Client: The target is a DUF4160 domain-containing protein from Thermaceae.

Target sequence: MPSRRIGGLRVWIYFNDHRPPHVHVQIGNSEVVFSLSVDGEPIGIREIRGNVKNGEVVRALEMVRQNNDSLLEWWREIHGDC

Starting minibinder sequence: MEEEIEIIDVNPEWVLVRADLEEGEEIVIENGDVTRIYRAPPGLYYMVPRKSDPSKEVRAYKRRAPQ

In silico complex, binder last:
Amino acid sequence: MPSRRIGGLRVWIYFNDHRPPHVHVQIGNSEVVFSLSVDGEPIGIREIRGNVKNGEVVRALEMVRQNNDSLLEWWREIHGDC
Amino acid sequence: MEEEIEIIDVNPEWVLVRADLEEGEEIVIENGDVTRIYRAPPGLYYMVPRKSDPSKEVRAYKRRAPQ
């Protein structure tokens, strides 16, 4: 699985994932699955594996928000059209 | 049949809500007199744009999307 470090957080996309577009982010010892914003939808969290504090969630959501277009481009490189 | 949902954090640019959103549901944000409706995939938390006056009170709900 390809991964990148963005804003100090490790982010990856699995080859075998499906719509809607999403990325995985490591936060401490936990993994959080973020839904990317498409067509004006808000960025969201699909799943949390482990425990994260609200401050950690906010930090990661802001990173995803600021990088949403590049993350969508990366997702599309892997999975094709959204 | 709206259900009020918890607002976790706010700032001038966004509102973070905890929603437990299911398929076919959408988020409603009331910011003062302005109401905005957002569709999103199922999930647990959402960072919703705050495109209204940040000095106004914000409330958040979820509801079943119309057909």

Consultant: All structures and binding outcomes here are computed, not measured.

Client: How do the binder mutations Trp14→Lys, Pro42→Trp and Tyr45→Val alter recognition of the target?

Consultant: Predicted recognition worsens sharply, with no reliable bound structure, so the starting design remains the parent sequence. Its Trp14 lies against target Val58, Glu62 and Arg65, while Tyr45 meets target Ile45 and Ile48. Losing both rings probably strips away nonpolar contact, though tryptophan replacing Pro42, which only grazes target Arg46, may contribute.

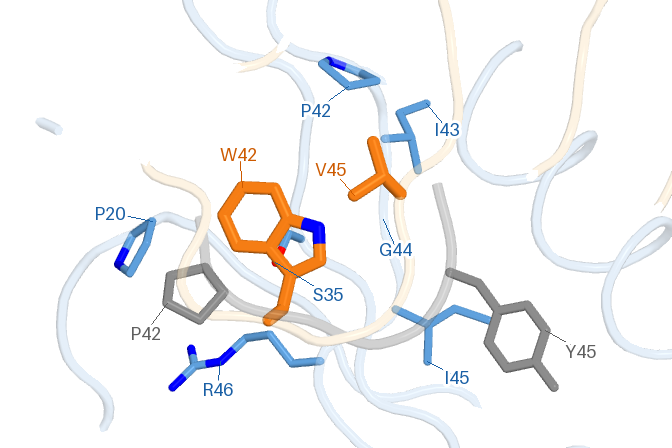
Tyr45→Val and Pro42→Trp overlaid on the parent pose near target Ile45 and Arg46, with old side chains gray, new ones orange and target residues blue. Throughout, dashed lines are the polar contacts of just the one model drawn; only those that persist from model to model count as bonds in the text.

Client: How would Arg39→Lys change the binder's engagement with the target?

Consultant: It strengthens predicted engagement and becomes the parent sequence. Both side chains are positive and only brush target Glu41 and Pro42, so the contacts don't explain the gain.

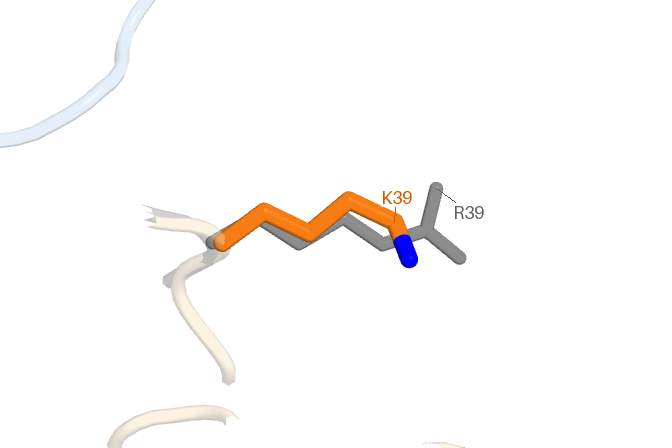
Arg39→Lys, with no target residue close enough to draw.

Client: Suppose I say Asp9→Ile, Glu30→Ile and Ile37→Thr would impair recognition. True?

Consultant: Not true; predicted recognition improves greatly, and all three carry forward. Asp9 hardly reaches target Val58, whereas Ile9 rests against target Asn54. Positions 30 and 37 make no lasting contact. Elsewhere, binder Met47 gains side-chain contact with target Ile43, while Trp14, Leu44 and Val48 lose touch with target Arg65, Glu47 and Pro42, respectively. Replacing a charge with a nonpolar group beside the target helix plausibly helps, but no mutation is isolated.

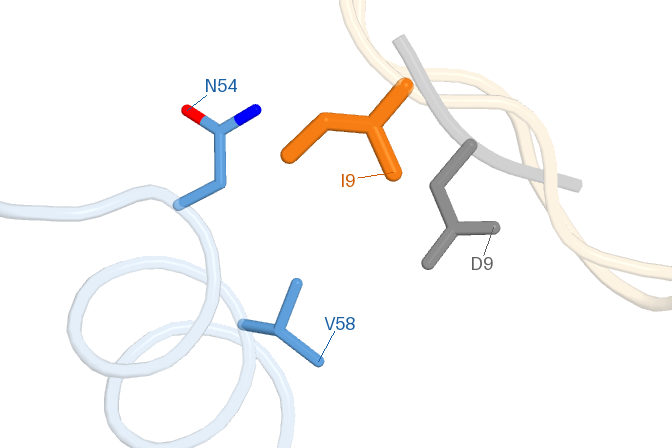
Asp9→Ile beside target Asn54 and Val58.

Client: How does Tyr61→Phe alter recognition?

Consultant: Predicted recognition is essentially unchanged, and the parent sequence stays. Neither ring has sustained contact with the target, so the hydroxyl seems dispensable here.

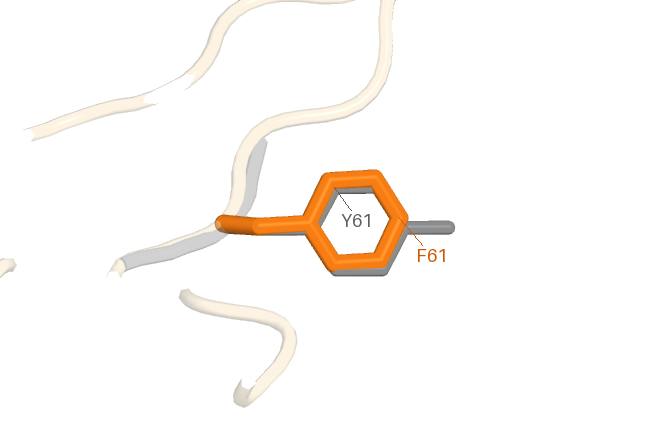
Tyr61→Phe, with no target residue within drawing range.

Client: How would Asp33→Glu, Tyr38→Leu and Tyr61→Phe together change engagement?

Consultant: They weaken predicted engagement severely, leaving no dependable pose, and are dropped. Of the three, only Tyr38 lies against the target, at Pro42. Aromatic rings pair well with proline, but this mutant cannot show which change is responsible.

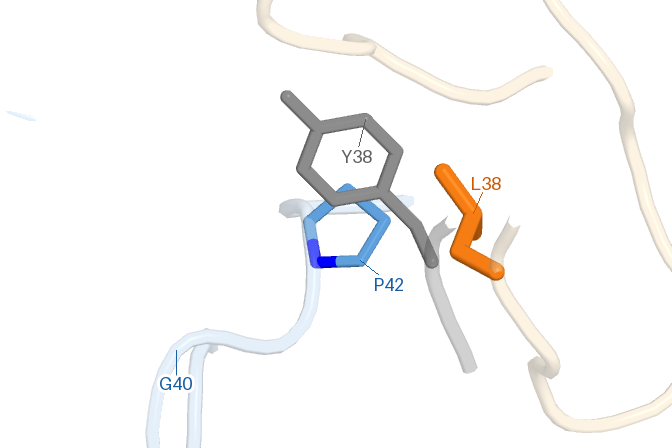
Tyr38→Leu near target Gly40 and Pro42.

Client: Is it true that Ile9→Tyr, Ala40→Thr and Arg50→Tyr would impair recognition?

Consultant: True, predicted recognition falls steeply, so the parent sequence stands. Tyr9 loses isoleucine's contact with target Asn54, Thr40 still touches target Pro42, and position 50 stays out of contact. Binder Val48 regains target Pro42, but Met47 loses side-chain contact with target Ile43. Tyrosine may fit position 9 poorly, though the blame could be shared.

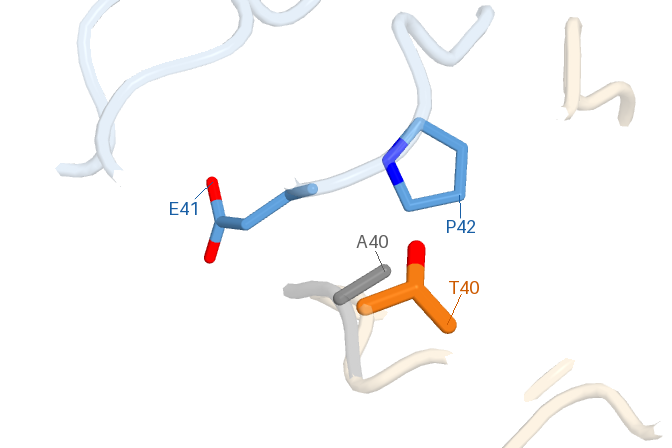
Ala40→Thr beside target Glu41 and Pro42.

Client: How do Trp14→Arg, Leu16→Tyr and Gly43→Ala alter recognition?

Consultant: Recognition is predicted to be far worse, with no credible complex, and none is kept. In the parent sequence, Trp14 covers target Val58, Leu61 and Glu62, hydrogen bonding to the last, and Leu16 also meets Leu61. More polar replacements probably suit this greasy helix face badly. Gly43 only skims target Ile45 and Arg46, but alanine could strain its loop.

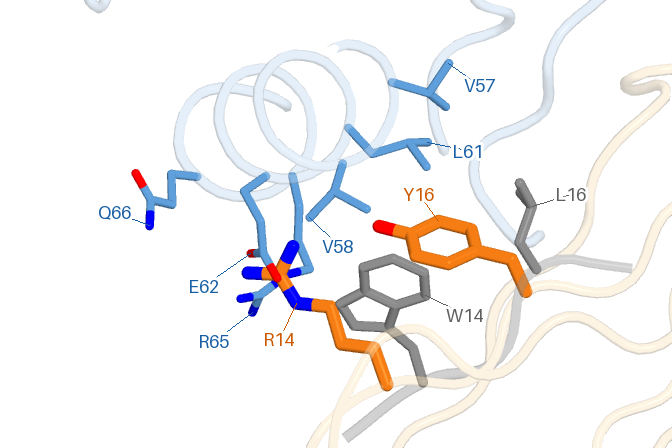
Trp14→Arg and Leu16→Tyr overlaid on the parent pose near target Val58, Leu61 and Glu62.

Client: How would Ile9→Ser, Ala40→Arg and Met47→Arg change engagement?

Consultant: They greatly weaken predicted engagement and are discarded. The binder adopts a different pose: Ser9 gives up target Asn54 and just grazes Ile45, and Arg40 leaves target Pro42. Met47 normally nestles against target Ile43, Leu61 and Arg65, with a backbone hydrogen bond to Ile43. Arg47 instead touches target Ile48 and Asn54, hydrogen bonding to Asn54 and the Val52 backbone. A charge may be unwelcome in methionine's largely nonpolar site.

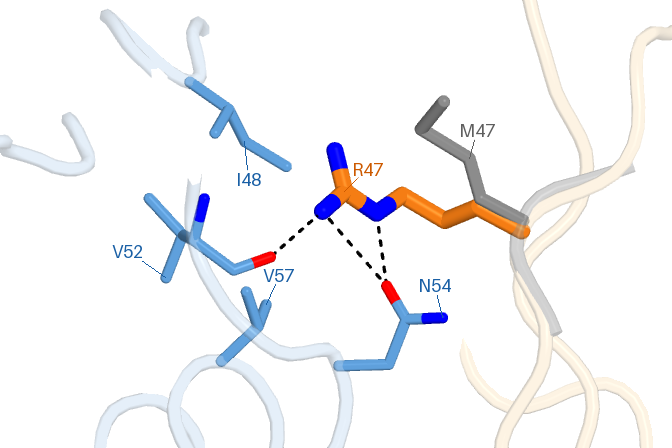
Met47→Arg, with the old binder overlaid on the new pose, near target Ile48, Val52 and Asn54.

Client: My claim is that Asp33→Glu alone would impair recognition. True?

Consultant: True, predicted recognition declines, and the parent sequence stays. Neither acid makes steady contact with the target from this loop, so the interface offers no explanation.

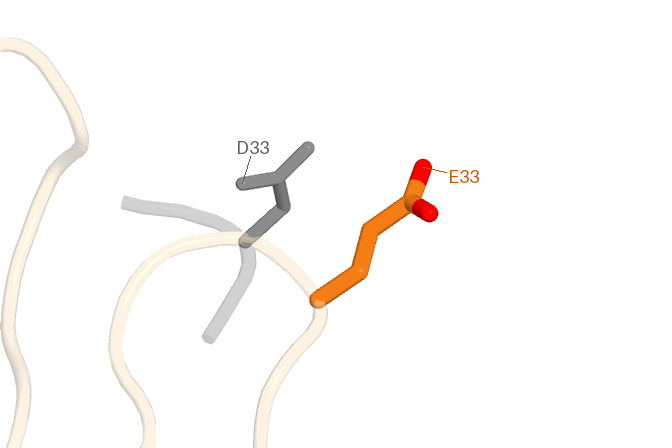
Asp33→Glu, with no target residue near enough to show.

Client: How does Ala40→Phe alter recognition?

Consultant: Predicted recognition worsens drastically, with no trustworthy pose, so alanine stays. Its methyl group sits against target Pro42, and there is probably no room for a phenyl ring.

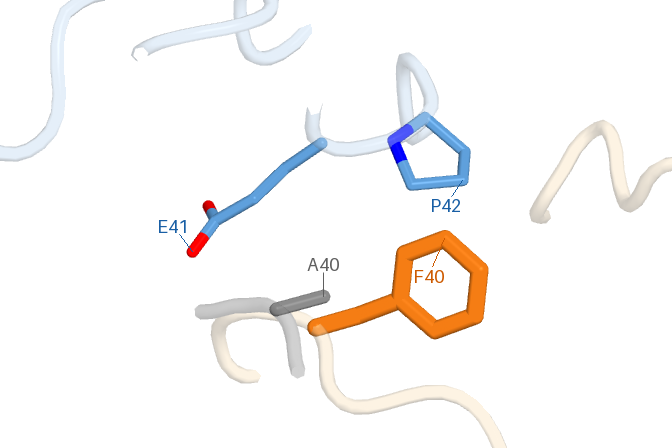
Ala40→Phe next to target Glu41 and Pro42.

Client: How would Pro41→Ser change engagement?

Consultant: It weakens predicted engagement and is not kept. Binder Pro41 leans on target Pro20. Serine trades that for backbone and side-chain hydrogen bonds to target Glu41, while binder Tyr45 loses target Ile48. The new bonds, which compete with water, apparently cannot repay the lost nonpolar contact and loop rigidity.

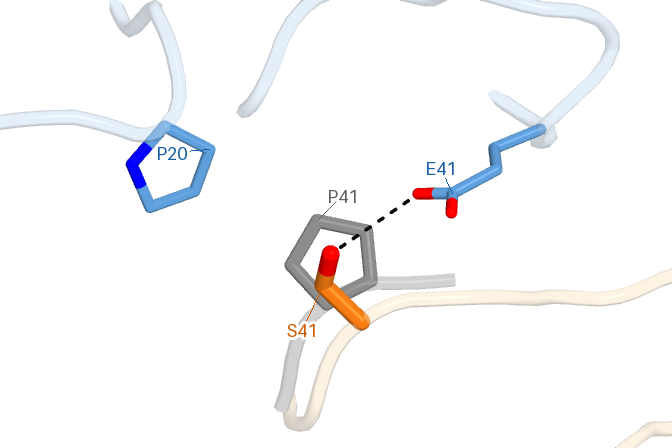
Pro41→Ser near target Pro20 and Glu41.

Client: Would it be true to say Ile5→Leu, Asp33→Glu and Tyr38→Leu impair recognition?

Consultant: Not true; predicted recognition improves, and this mutant becomes the parent sequence. Positions 5 and 33 make no steady contact, and Leu38 touches target Pro42 more lightly than tyrosine does, so the contacts don't account for it. Asp33→Glu is unfavorable alone, and with Tyr38→Leu it fares very badly alongside Tyr61→Phe. These effects seem to depend on the surrounding sequence.

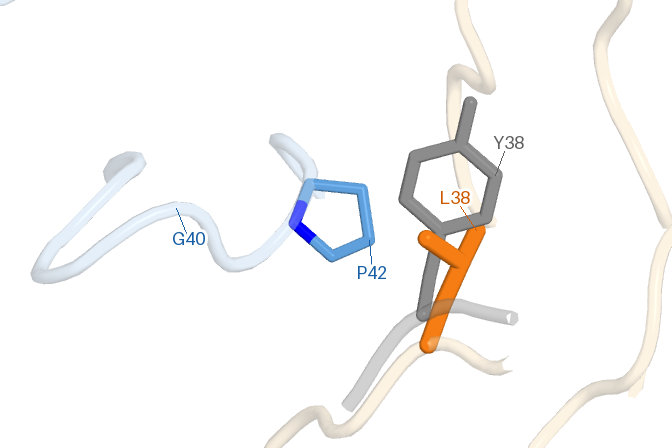
Tyr38→Leu beside target Gly40 and Pro42.

Client: How do Leu38→Arg, Lys39→Val and Leu44→Thr alter recognition?

Consultant: Predicted recognition deteriorates badly, with no convincing bound structure, and all are dropped. Leu38 and Lys39 are peripheral, near target Pro42. Leu44, however, forms a backbone hydrogen bond with target Ile45 and lies along Arg46 and Glu47. Threonine may cover their side-chain carbons less well, though its effect is not isolated.

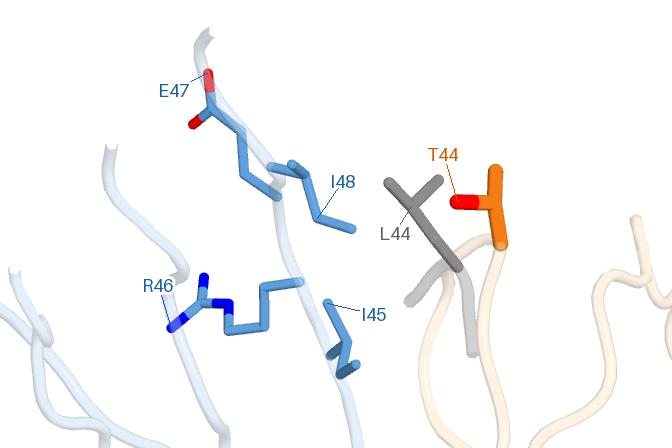
Leu44→Thr near target Ile45, Arg46 and Glu47.

Client: How would Asn11→Lys, Glu13→Lys and Trp14→Asn change engagement?

Consultant: They weaken predicted engagement heavily, giving no reliable pose, so the parent sequence holds. Asn11 only brushes target Val58. Glu13 forms a salt bridge with target Arg65, which lysine cannot do, although it might ease repulsion from nearby target Glu62. Asparagine is also probably too small and polar to replace Trp14 over target Val58 and Leu61.

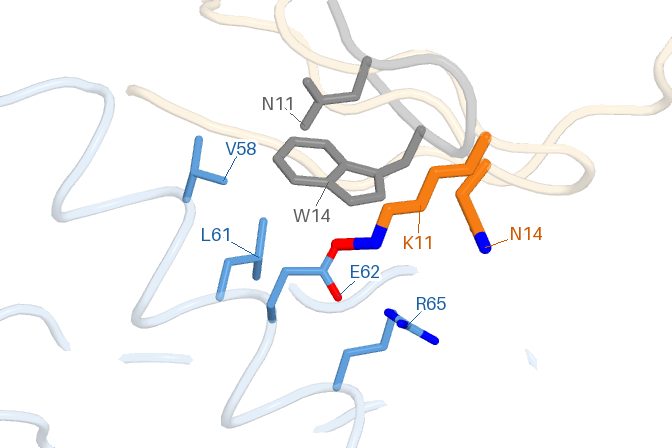
Trp14→Asn and Asn11→Lys near target Val58, Leu61, Glu62 and Arg65.

Client: Say I expect Leu16→Phe, Lys39→Asp and Ala40→Leu to impair recognition. True?

Consultant: True, predicted recognition is far poorer, with no well-defined complex, and none carries forward. Larger side chains may crowd the contacts of Leu16 with target Leu61 and Ala40 with target Pro42, the latter echoing Ala40→Phe. Asp39 would also bring a like charge near target Glu41.

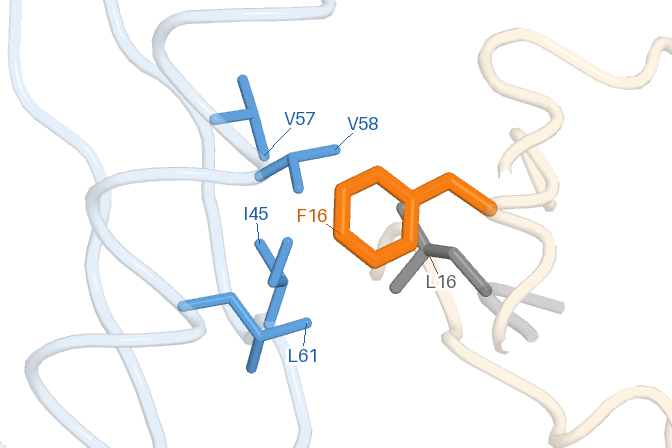
Leu16→Phe near target Ile45, Val58 and Leu61.

Client: How do Ala40→Ser, Leu44→Phe and Tyr45→His alter recognition?

Consultant: Predicted recognition worsens greatly, without a dependable pose, and the parent sequence stays. Leu44 and Tyr45 both pair their backbones with target Ile45. Phenylalanine may sit awkwardly along target Arg46 and Glu47, histidine offers target Ile45 and Ile48 a smaller, more polar ring, and serine adds polarity against target Pro42. Any of these could contribute.

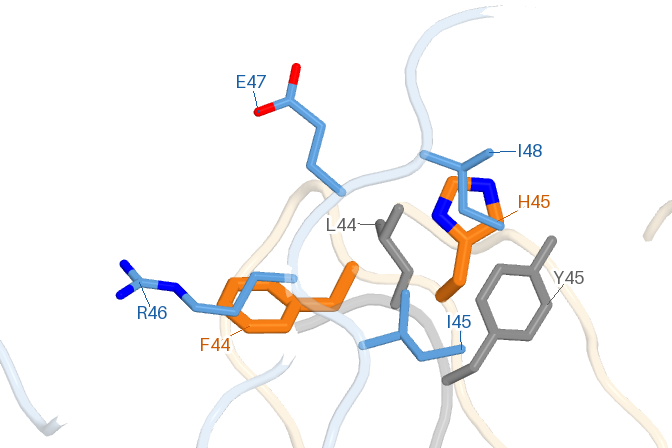
Tyr45→His and Leu44→Phe near target Ile45, Arg46, Glu47 and Ile48.

Client: Which design comes out best?

Consultant: The one carrying Ile5→Leu, Asp9→Ile, Glu30→Ile, Asp33→Glu, Ile37→Thr, Tyr38→Leu and Arg39→Lys. It is predicted to bind far better than the start, with a confidently modelled interface.

Its sequence is: MEEELEIIIVNPEWVLVRADLEEGEEIVIINGEVTRTLKAPPGLYYMVPRKSDPSKEVRAYKRRAPQ

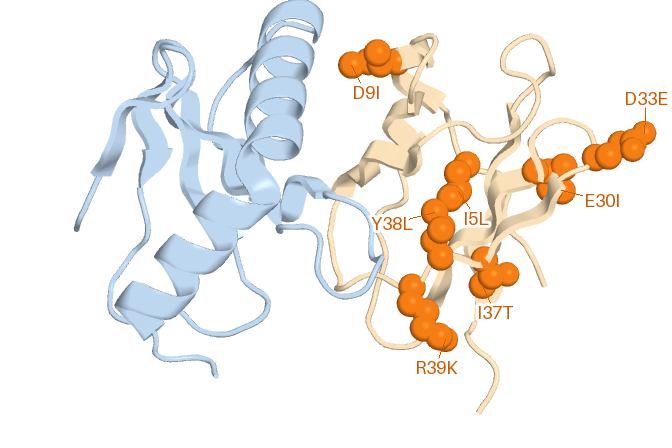
The whole final complex, with the target pale blue, the binder pale orange and side chains that differ from the start as orange spheres.

Client: What does this target want from a binder?

Consultant: The predictions favor a strand that pairs with the backbone of target Ile43 and Ile45, using binder residues 44, 45 and 47. Its side chains are largely nonpolar: Leu44 along target Arg46 and Glu47, Tyr45 on Ile45 and Ile48, Tyr46 on Pro42 and Gly44, and Met47 on Ile43, Leu61 and Arg65.

Against the target helix, they favor aliphatic Ile9 at Asn54 and Val58, a broad Trp14 ring over Val58, Leu61 and Glu62, Leu16 at Leu61, and acidic Glu13 at Arg65. The binder's loop does best with small Ala40 against target Pro42 and rigid Pro41 against target Pro20.

They disfavor bulk at position 40 and trading Pro41 for serine's hydrogen bonds. Polar or charged replacements at 14, 45 and 47 also look risky, though that evidence comes only from combined mutations.